Biochemist: The target is a bacterial heavy-metal-associated domain-containing protein: MRTEILKVTGMTCGGCVSIIENALRTVPGVSSVAVSLANQEAIVQFSEAQTSQEQLQSAIEKAGYGVAKSGLAAPVSAKGGCCA

The starting antibody Fv is: VH: QVQLVQSGAEVKKPGSSVKVSCKASGGTYRYLVISWVRQAPGQGLEWMGWIFINFSWTNYAQKFQGRVIITADESSNTAYMELNSLKSEDTAVYYCAKEKLELDGSTGRIDPVGMGIWGQGTMVTVSS VL: DIVLTQTPLSLPVSLGDQASISCRSSQSLVDDDGDSFLHWYLQKPGQSPKLLIYKVSNRASGVPDRFSGSGSGTDFTLKISRVEAEDLGVYFCSQEDNGKSVTFGAGTKLELK

Co-folded model of the target and the binder:
């Protein structure tokens, strides 16, 4: 069981929080999710036997947001759909 | 210095419930995780569950699943443990304890690494 | 559930002796990164437990260097190089998995002969 902080890019309002939470909760092995608009972070508790960091990142990216990693990652353009 | 102060001793009848409080004071924390551990007279330590206060995330030991409810008030840094359907076997000292956390900034990983600070304990006696 | 078996359950000593306490886990405690979340606590009579050693070998703040922890996989040891009167009490090993489970050994009572 792991707890990890993911730095999320492209969150602009409270509606983004729900979208990201729902996307992460659909990943097999995720047990708890909290998303902070103020901190631009998602905090996820998951079973490493079922879930990888790559799957968490992919779920966030498919929802239209980016994940910042240590070191520079390529920018991900946020879609303007969550708070329209 | 961080201190955990628990509510006072209680005497309960079988079939009733008890709710013990645990207030954290004397520190500033980005994250606060409180475990509950009990010890029957002359016996060892038994983990009941925990709460990640910031998010109200809870996990319970399988033995207590369905009888224990752990809650928190983040604004006062207070955790609560409620044990229902009490039996004489539930007579014990109930401790809260703060998990020591290791944070890895490069990976974002948060690891609990032992119960570094303990409350004074709350004696709960269940007798008919 | 992971079961931790401590031996001995009672360890009579004289002050100044070396002491060694064993903790065996029913399954490997090594995670994917090579860490083991095995900890040691001391409970003195009438007191709350105190953390001594975390993650096998790391001394908690204020713990004297006469305490050392070692081991890997399923076998872990707490050693006290020179027992002092303040070291008497019950020692517990514990494992945890980020709130998925936490278990304790039955305890080892360190007491004077």
């Amino acid at each position: 069981m792991r707890t990890e902080i993911l730095k999320v890019t492209g969150m602009t309002c409270g509606g983004c929080v729900s979208i990201i939470e729902n996307a992460l909760r659909t990943v097999p092995g995720v047990s708890s999710v909290a998303v902070s608009l103020a901190n631009q972070e998602a905090i996820v508790q998951f079973s490493e036997a079922q879930t990888s960091q790559e799957q968490l990142q992919s779920a966030i990216e498919k929802a239209g947001y980016g994940v910042a990693k240590s070191g520079l990652a390529a920018p991900v353009s946020a879609k303007g759909g969550c708070c329209a | 210095q961080v201190q955990l102060v628990q509510s006072g001793a209680e005497v309960k009848k079988p079939g009733s419930s008890v709710k013990v409080s645990c207030k954290a004071s004397g520190g500033t924390y980005r994250y606060l995780v409180i475990s509950w551990v009990r010890q029957a007279p002359g016996q060892g330590l038994e983990w009941m569950g925990w709460i990640f206060i910031n998010f109200s995330w809870t996990n319970y030991a399988q033995k207590f699943q369905g009888r224990v409810i752990i809650t928190a008030d983040e604004s006062s840094n207070t955790a609560y443990m409620e044990l229902n359907s009490l039996k004489s076997e539930d007579t014990a000292v109930y401790y809260c304890a703060k998990e020591k956390l290791e944070l890895d900034g490069s990976t974002g990983r948060i690891d609990p690494v032992g119960m570094g600070i303990w409350g004074q304990g709350t004696m709960v006696t269940v007798s008919s | 559930d992971i079961v931790l078996t401590q031996t001995p359950l009672s360890l009579p000593v004289s002050l100044g002796d070396q002491a060694s306490i064993s903790c065996r886990s029913s399954q490997s405690l090594v995670d994917d990164d090579g860490d083991s979340f095995l900890h040691w606590y001391l409970q003195k009579p009438g007191q709350s437990p105190k953390l001594l050693i975390y993650k096998v070998s790391n001394r908690a703040s204020g713990v004297p260097d006469r305490f050392s922890g070692s081991g890997s996989g399923t076998d872990f040891t707490l050693k006290i190089s020179r027992v002092e009167a303040e070291d008497l009490g019950v020692y517990f090993c514990s494992q945890e998995d980020n709130g998925k489970s936490v278990t304790f050994g039955a305890g080892t009572k360190l007491e004077l002969k």

All structures and binding effects discussed here are computed predictions, not experimental findings.

Numbering each chain sequentially, with H: for heavy, L: for light and no prefix for the target, what comes of H:glycine 108 to leucine with L:aspartate 33 to tryptophan?

Structural biologist: H:Gly108 makes a backbone hydrogen bond with Ile5, and L:Asp33 a salt bridge with Arg2. The modelled interaction gets much weaker, with no reliable pose. Added bulk or lost charge could be responsible. The starting design remains the template, our best so far.

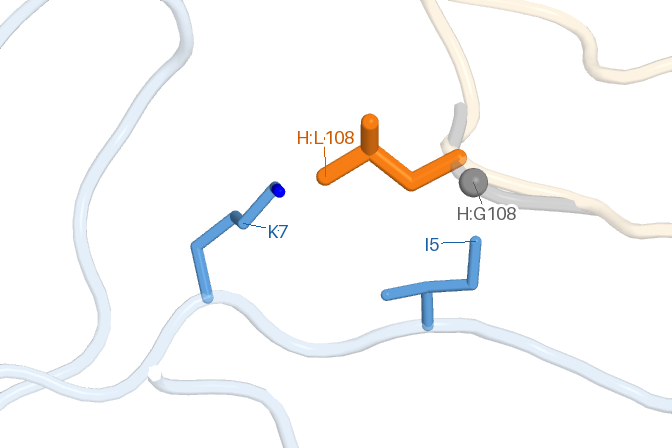
H:glycine 108 to leucine near Ile5 and Lys7, with the old residue gray, the new orange and the target blue. Only one of the repeated predictions is pictured each time, with dashes for its possible hydrogen bonds; some don't hold up in repeat predictions, and the text doesn't count them.

Biochemist: What about H:arginine 30 to isoleucine with H:threonine 107 to leucine?

Structural biologist: H:Arg30 forms a salt bridge with Glu41, while H:Thr107 grazes Glu4, Ile5 and Gln53. The predicted interaction weakens. H:Ile30 finds no lasting partner and H:Leu107 only brushes Ile5 and Ser70, so probably nothing repays the lost bridge.

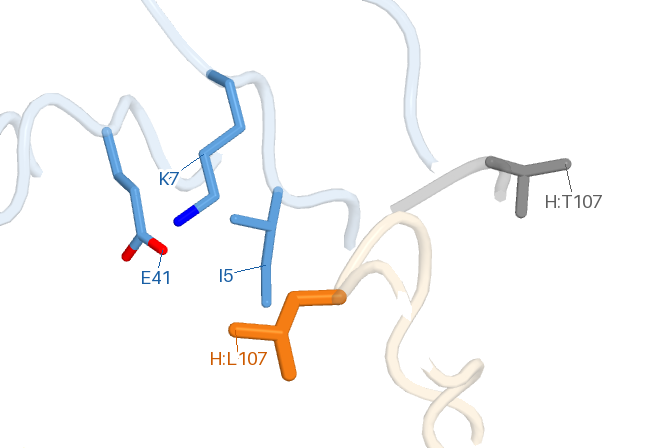
H:threonine 107 to leucine near Ile5, Lys7 and Glu41, with the old binder overlaid on the new pose.

Biochemist: And L:asparagine 98 to serine?

Structural biologist: L:Asn98 rests against Met1 and Arg2 and hydrogen-bonds to Thr3. This variant has a weaker modelled interaction. Serine scarcely reaches Met1, and L:Asp97 and L:Lys100 lose their Met1 contacts. It seems too short to hold the target's N-terminus.

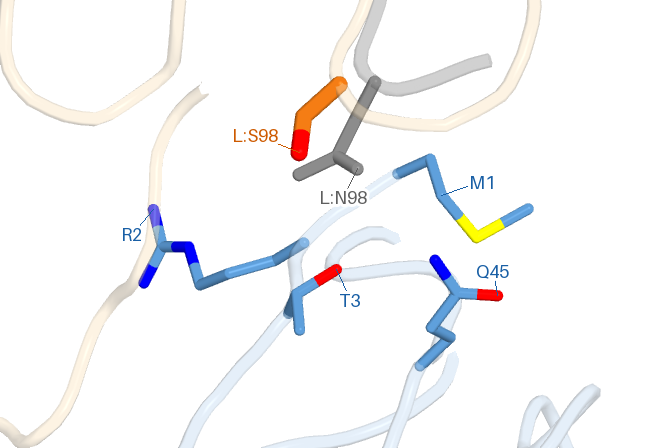
L:asparagine 98 to serine near Met1, Arg2, Thr3 and Gln45.

Biochemist: Suppose we combine H:arginine 109 to lysine, H:proline 112 to methionine, L:aspartate 97 to leucine and L:asparagine 98 to aspartate?

Structural biologist: H:Arg109 lies against Arg2 despite their like charges, H:Pro112 has no stable contact, L:Asp97 bonds to Met1's backbone, and L:Asn98 holds the first three target residues. The modelled interaction gets weaker. H:Lys109 keeps the Arg2 contact, while H:Met112 and L:Leu97 engage nothing steadily. L:Asp98 retains Met1 but loses Thr3 and sits near negative Glu48. The lost light-chain hydrogen bonds are plausible causes.

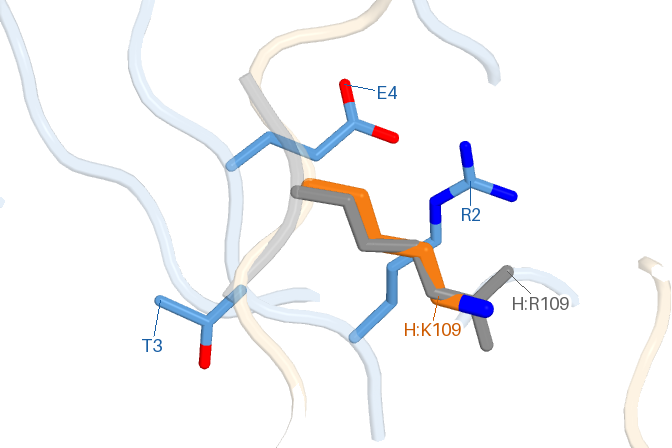
H:arginine 109 to lysine near Arg2, Thr3 and Glu4.

Biochemist: How does L:aspartate 97 to glutamate fare alone?

Structural biologist: The aspartate bonds to Met1's backbone, close to Glu48. The interaction is predicted to weaken. Glutamate keeps the charge but makes no steady contact, suggesting that its extra length spoils the hydrogen-bond geometry.

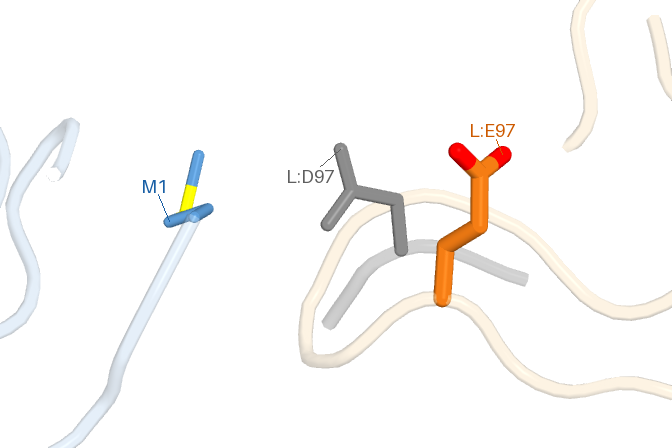
L:aspartate 97 to glutamate near Met1.

Biochemist: And H:tyrosine 31 to glutamine?

Structural biologist: H:Tyr31 covers Ile5 and Ile43. This single edit makes the modelled interaction far weaker. No dependable pose emerges, but a flexible amide is probably a poor substitute for a ring over these hydrophobic strand residues.

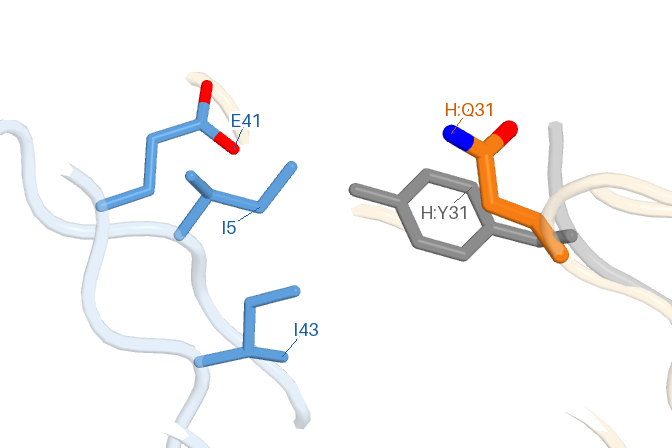
H:tyrosine 31 to glutamine, overlaid on the template's pose near Ile5, Glu41 and Ile43.

Biochemist: What of H:arginine 30 to leucine with L:aspartate 33 to phenylalanine?

Structural biologist: The originals form salt bridges with Glu41 and Arg2, respectively. A much weaker interaction is predicted. H:Leu30 has no stable partner, and L:Phe33 leans against Arg2. That packing apparently cannot replace two charge pairs, though their separate costs are unknown.

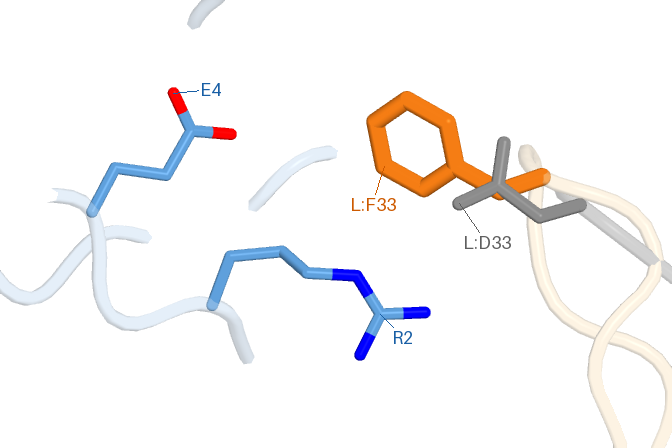
L:aspartate 33 to phenylalanine near Arg2 and Glu4.

Biochemist: What happens with H:serine 56 to asparagine, H:arginine 109 to lysine, L:aspartate 32 to serine and L:asparagine 98 to aspartate?

Structural biologist: H:Ser56 has no lasting contact, H:Arg109 meets Arg2, L:Asp32 sits near Glu48, and L:Asn98 holds the N-terminus. The modelled interaction weakens. H:Asn56 stays unengaged, H:Lys109 keeps Arg2, and L:Ser32 hydrogen-bonds to Glu48. L:Asp98 takes over the Met1 bond from L:Asp97, but losing Thr3 and placing a negative charge near Glu48 may outweigh any gains.

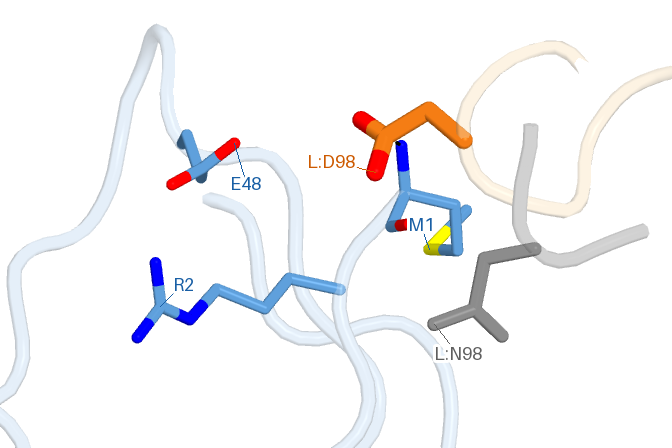
L:asparagine 98 to aspartate near Met1, Arg2 and Glu48, with the old binder overlaid on the new pose.

Biochemist: And H:asparagine 59 to glycine, H:serine 106 to methionine, H:isoleucine 110 to tyrosine and L:asparagine 98 to aspartate?

Structural biologist: H:Asn59 skims Gln45 and H:Ser106 skims Ser70. H:Ile110 pairs with Thr3's backbone and nestles against Thr3 and Ile5, while L:Asn98 also bonds to Thr3. The computed interaction gets far weaker, leaving no trustworthy pose. Tyrosine may crowd the backbone pairing, but no edit can be singled out.

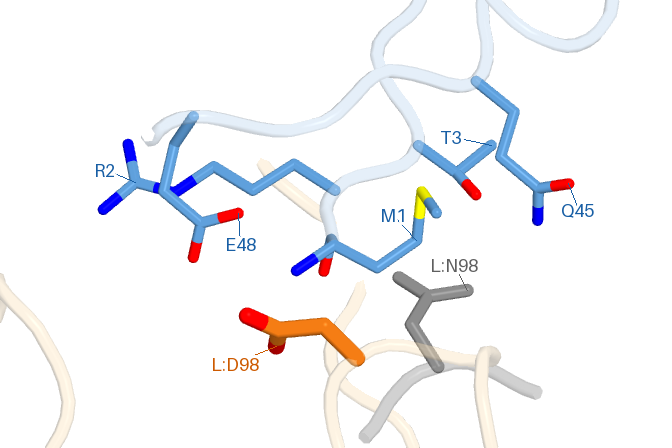
L:asparagine 98 to aspartate, overlaid on the template's pose near Met1, Thr3 and Glu48.

Biochemist: What does H:phenylalanine 55 to leucine do?

Structural biologist: H:Phe55 sits on Ala34 and Ile43. The modelled interaction is essentially unchanged. Leucine keeps Ile43 and H:Trp57 picks up Val44, so a smaller hydrophobic residue seems adequate. The template keeps phenylalanine.

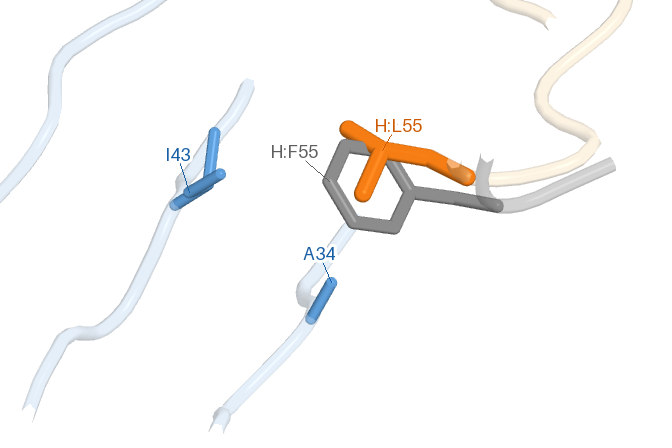
H:phenylalanine 55 to leucine near Ala34 and Ile43.

Biochemist: How about H:asparagine 59 to leucine with H:arginine 109 to tyrosine?

Structural biologist: H:Asn59 grazes Gln45, and H:Arg109 lies along Arg2. The predicted interaction gets weaker. H:Leu59 holds nothing steadily, while H:Tyr109 touches Arg2 and Glu4 and bonds to Gln53, and H:Asp111 gains a salt bridge with Arg2. However, L:Asp97 and L:Asn98 lose their bonds to Met1 and Thr3, which may matter more.

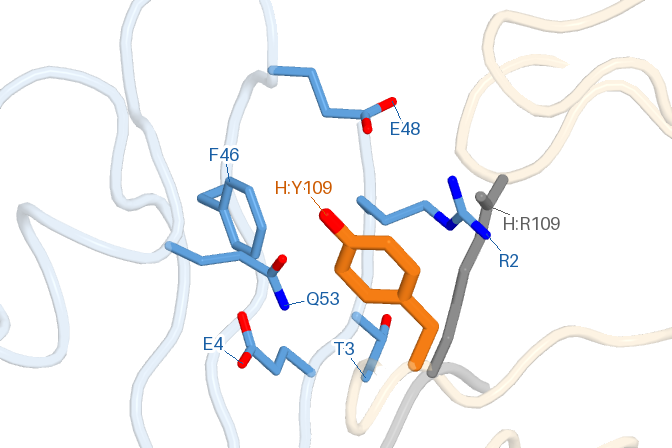
H:arginine 109 to tyrosine near Arg2, Glu4 and Gln53.

Biochemist: And H:isoleucine 110 to leucine with L:glycine 99 to phenylalanine?

Structural biologist: H:Ile110 contacts Thr3 and Ile5, whereas L:Gly99 has no stable partner. The modelled interaction gets stronger, and both edits enter the template. H:Leu110 keeps Ile5 and the backbone bond but gives up packing against Thr3, which L:Phe99 now covers. H:Tyr31 also gains a bond to Glu41. The new ring may fill unused space, although this variant cannot separate the edits.

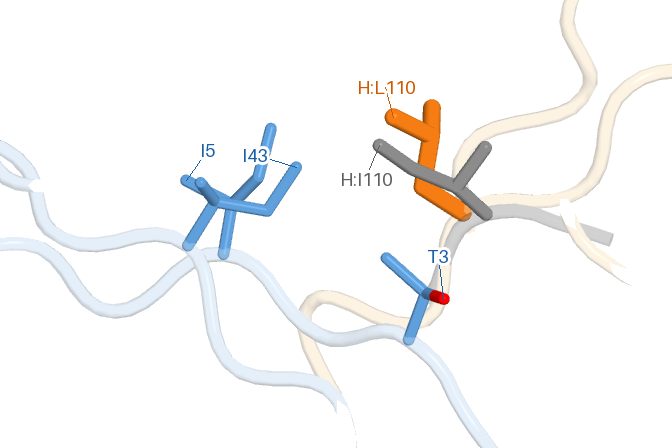
H:isoleucine 110 to leucine near Thr3, Ile5 and Ile43.

Biochemist: What about H:arginine 109 to lysine, L:aspartate 32 to serine, L:serine 36 to threonine and L:glutamate 96 to threonine?

Structural biologist: H:Arg109 and L:Asp32 face like charges, Arg2 and Glu48, and the other two lack steady contacts. The predicted interaction strengthens, so the template takes all four. H:Lys109 still meets Arg2, L:Ser32 bonds to Glu48, and neither threonine engages the target. Less repulsion around Glu48 may help. Yet H:Lys109 and L:Ser32 also appear in an earlier, less favored variant, so context evidently matters.

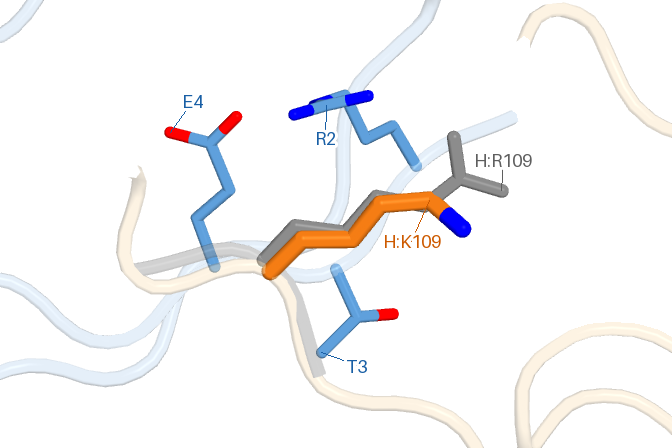
H:arginine 109 to lysine beside Arg2, Thr3 and Glu4.

Biochemist: And H:leucine 110 to isoleucine?

Structural biologist: H:Leu110 pairs with Thr3's backbone and touches Ile5. The reversal gives a stronger modelled interaction and joins the template. Isoleucine keeps both contacts and regains packing against Thr3, while H:Phe55 reaches Ile5. Beta branching probably suits this strand-like pairing, which suggests that L:Phe99 drives the gain seen alongside leucine.

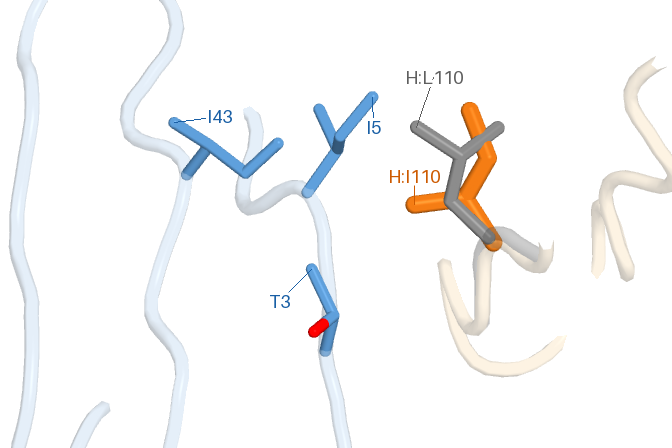
H:leucine 110 to isoleucine near Thr3, Ile5 and Ile43.

Biochemist: What follows from H:arginine 30 to glutamate, H:phenylalanine 55 to leucine, H:threonine 107 to leucine and L:asparagine 98 to tyrosine?

Structural biologist: H:Arg30 pairs with Glu41, and H:Phe55 now spans Ile5, Ala34 through Ser36, and Glu41 through Ile43. H:Thr107's backbone bonds to Gln53, and L:Asn98 to Met1, Thr3 and Gln45. The modelled interaction becomes much weaker. The pose is too uncertain to read, but repulsion from Glu41 and disrupted N-terminal bonds are plausible.

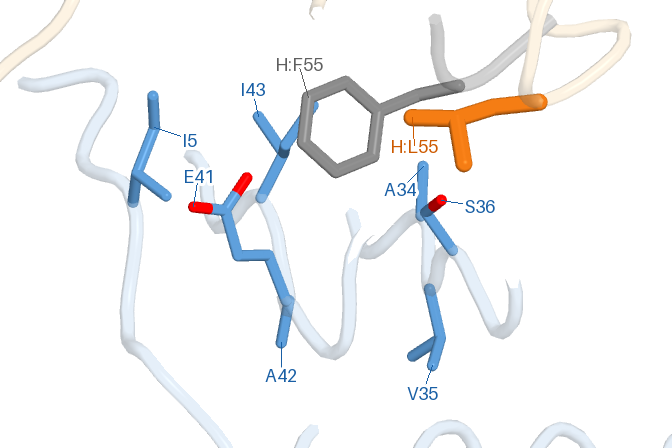
H:phenylalanine 55 to leucine near Ile5, Ala34, Glu41 and Ile43.

Biochemist: And H:phenylalanine 52 to asparagine, H:glycine 108 to alanine, L:aspartate 33 to threonine and L:phenylalanine 99 to isoleucine?

Structural biologist: In order, the originals contact Ile43, Ile5's backbone, Arg2 and Thr3. The predicted interaction weakens sharply, with no convincing pose. Lost aromatic packing, a missing salt bridge or crowding at the glycine position could each contribute.

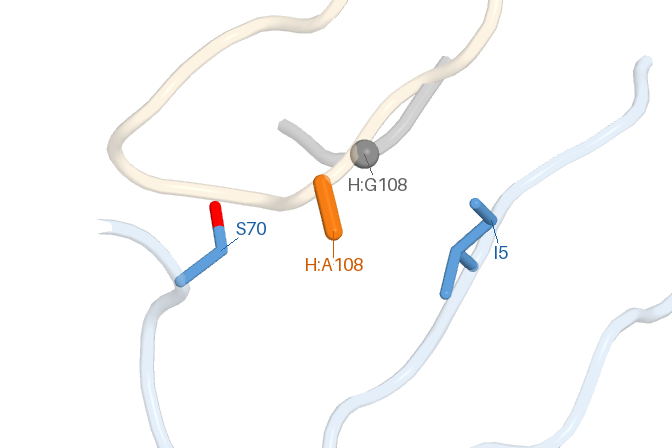
H:glycine 108 to alanine near Ile5 and Ser70.

Biochemist: What about H:phenylalanine 55 to lysine?

Structural biologist: The ring covers the sheet around Ile5, Ala34 and Ile43. The modelled interaction gets far weaker. Lysine makes no lasting contact, probably because burying a charge on this largely hydrophobic patch is costly, whereas nonpolar leucine is tolerated in the starting design.

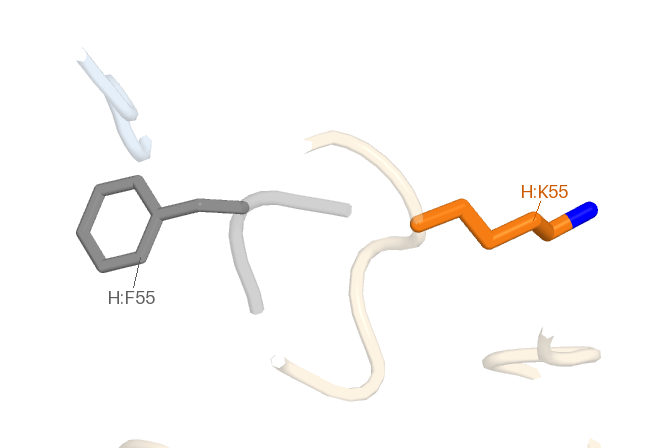
H:phenylalanine 55 to lysine, with the old binder overlaid on the new pose and no target residue close enough to draw.

Biochemist: Which design is best overall?

Structural biologist: The template carrying H:Lys109, L:Ser32, L:Thr36, L:Thr96 and L:Phe99, with H:Ile110 restored. Its modelled interaction is much stronger than the starting design's, and its interface is confidently predicted.

Its sequence is: VH: QVQLVQSGAEVKKPGSSVKVSCKASGGTYRYLVISWVRQAPGQGLEWMGWIFINFSWTNYAQKFQGRVIITADESSNTAYMELNSLKSEDTAVYYCAKEKLELDGSTGKIDPVGMGIWGQGTMVTVSS VL: DIVLTQTPLSLPVSLGDQASISCRSSQSLVDSDGDTFLHWYLQKPGQSPKLLIYKVSNRASGVPDRFSGSGSGTDFTLKISRVEAEDLGVYFCSQTDNFKSVTFGAGTKLELK

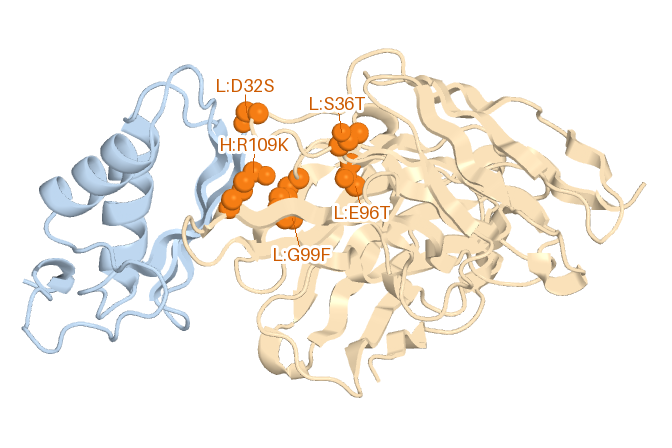
The final complex, with the target pale blue, the binder pale orange and side chains that differ from the start as orange spheres.

Biochemist: What does this target want from a binder?

Structural biologist: The predictions favor hydrophobic cover over its strands, supplied by H:Tyr31, H:Phe52, H:Phe55 and H:Trp57, and backbone pairing with Ile5 and Thr3 through small H:Gly108 and beta-branched H:Ile110. At the N-terminus they favor L:Asn98's neutral amide and probably L:Phe99's ring. Around these, they favor positive H:Arg30 opposite Glu41, negative L:Asp33 opposite Arg2, and possibly neutral L:Ser32 beside Glu48.

Single edits argue against H:Gln31, H:Lys55, H:Leu110, L:Glu97 and L:Ser98. Less directly, combined edits argue against enlarging H:Gly108, removing the salt bridges or replacing L:Asn98 with an acid near Glu48.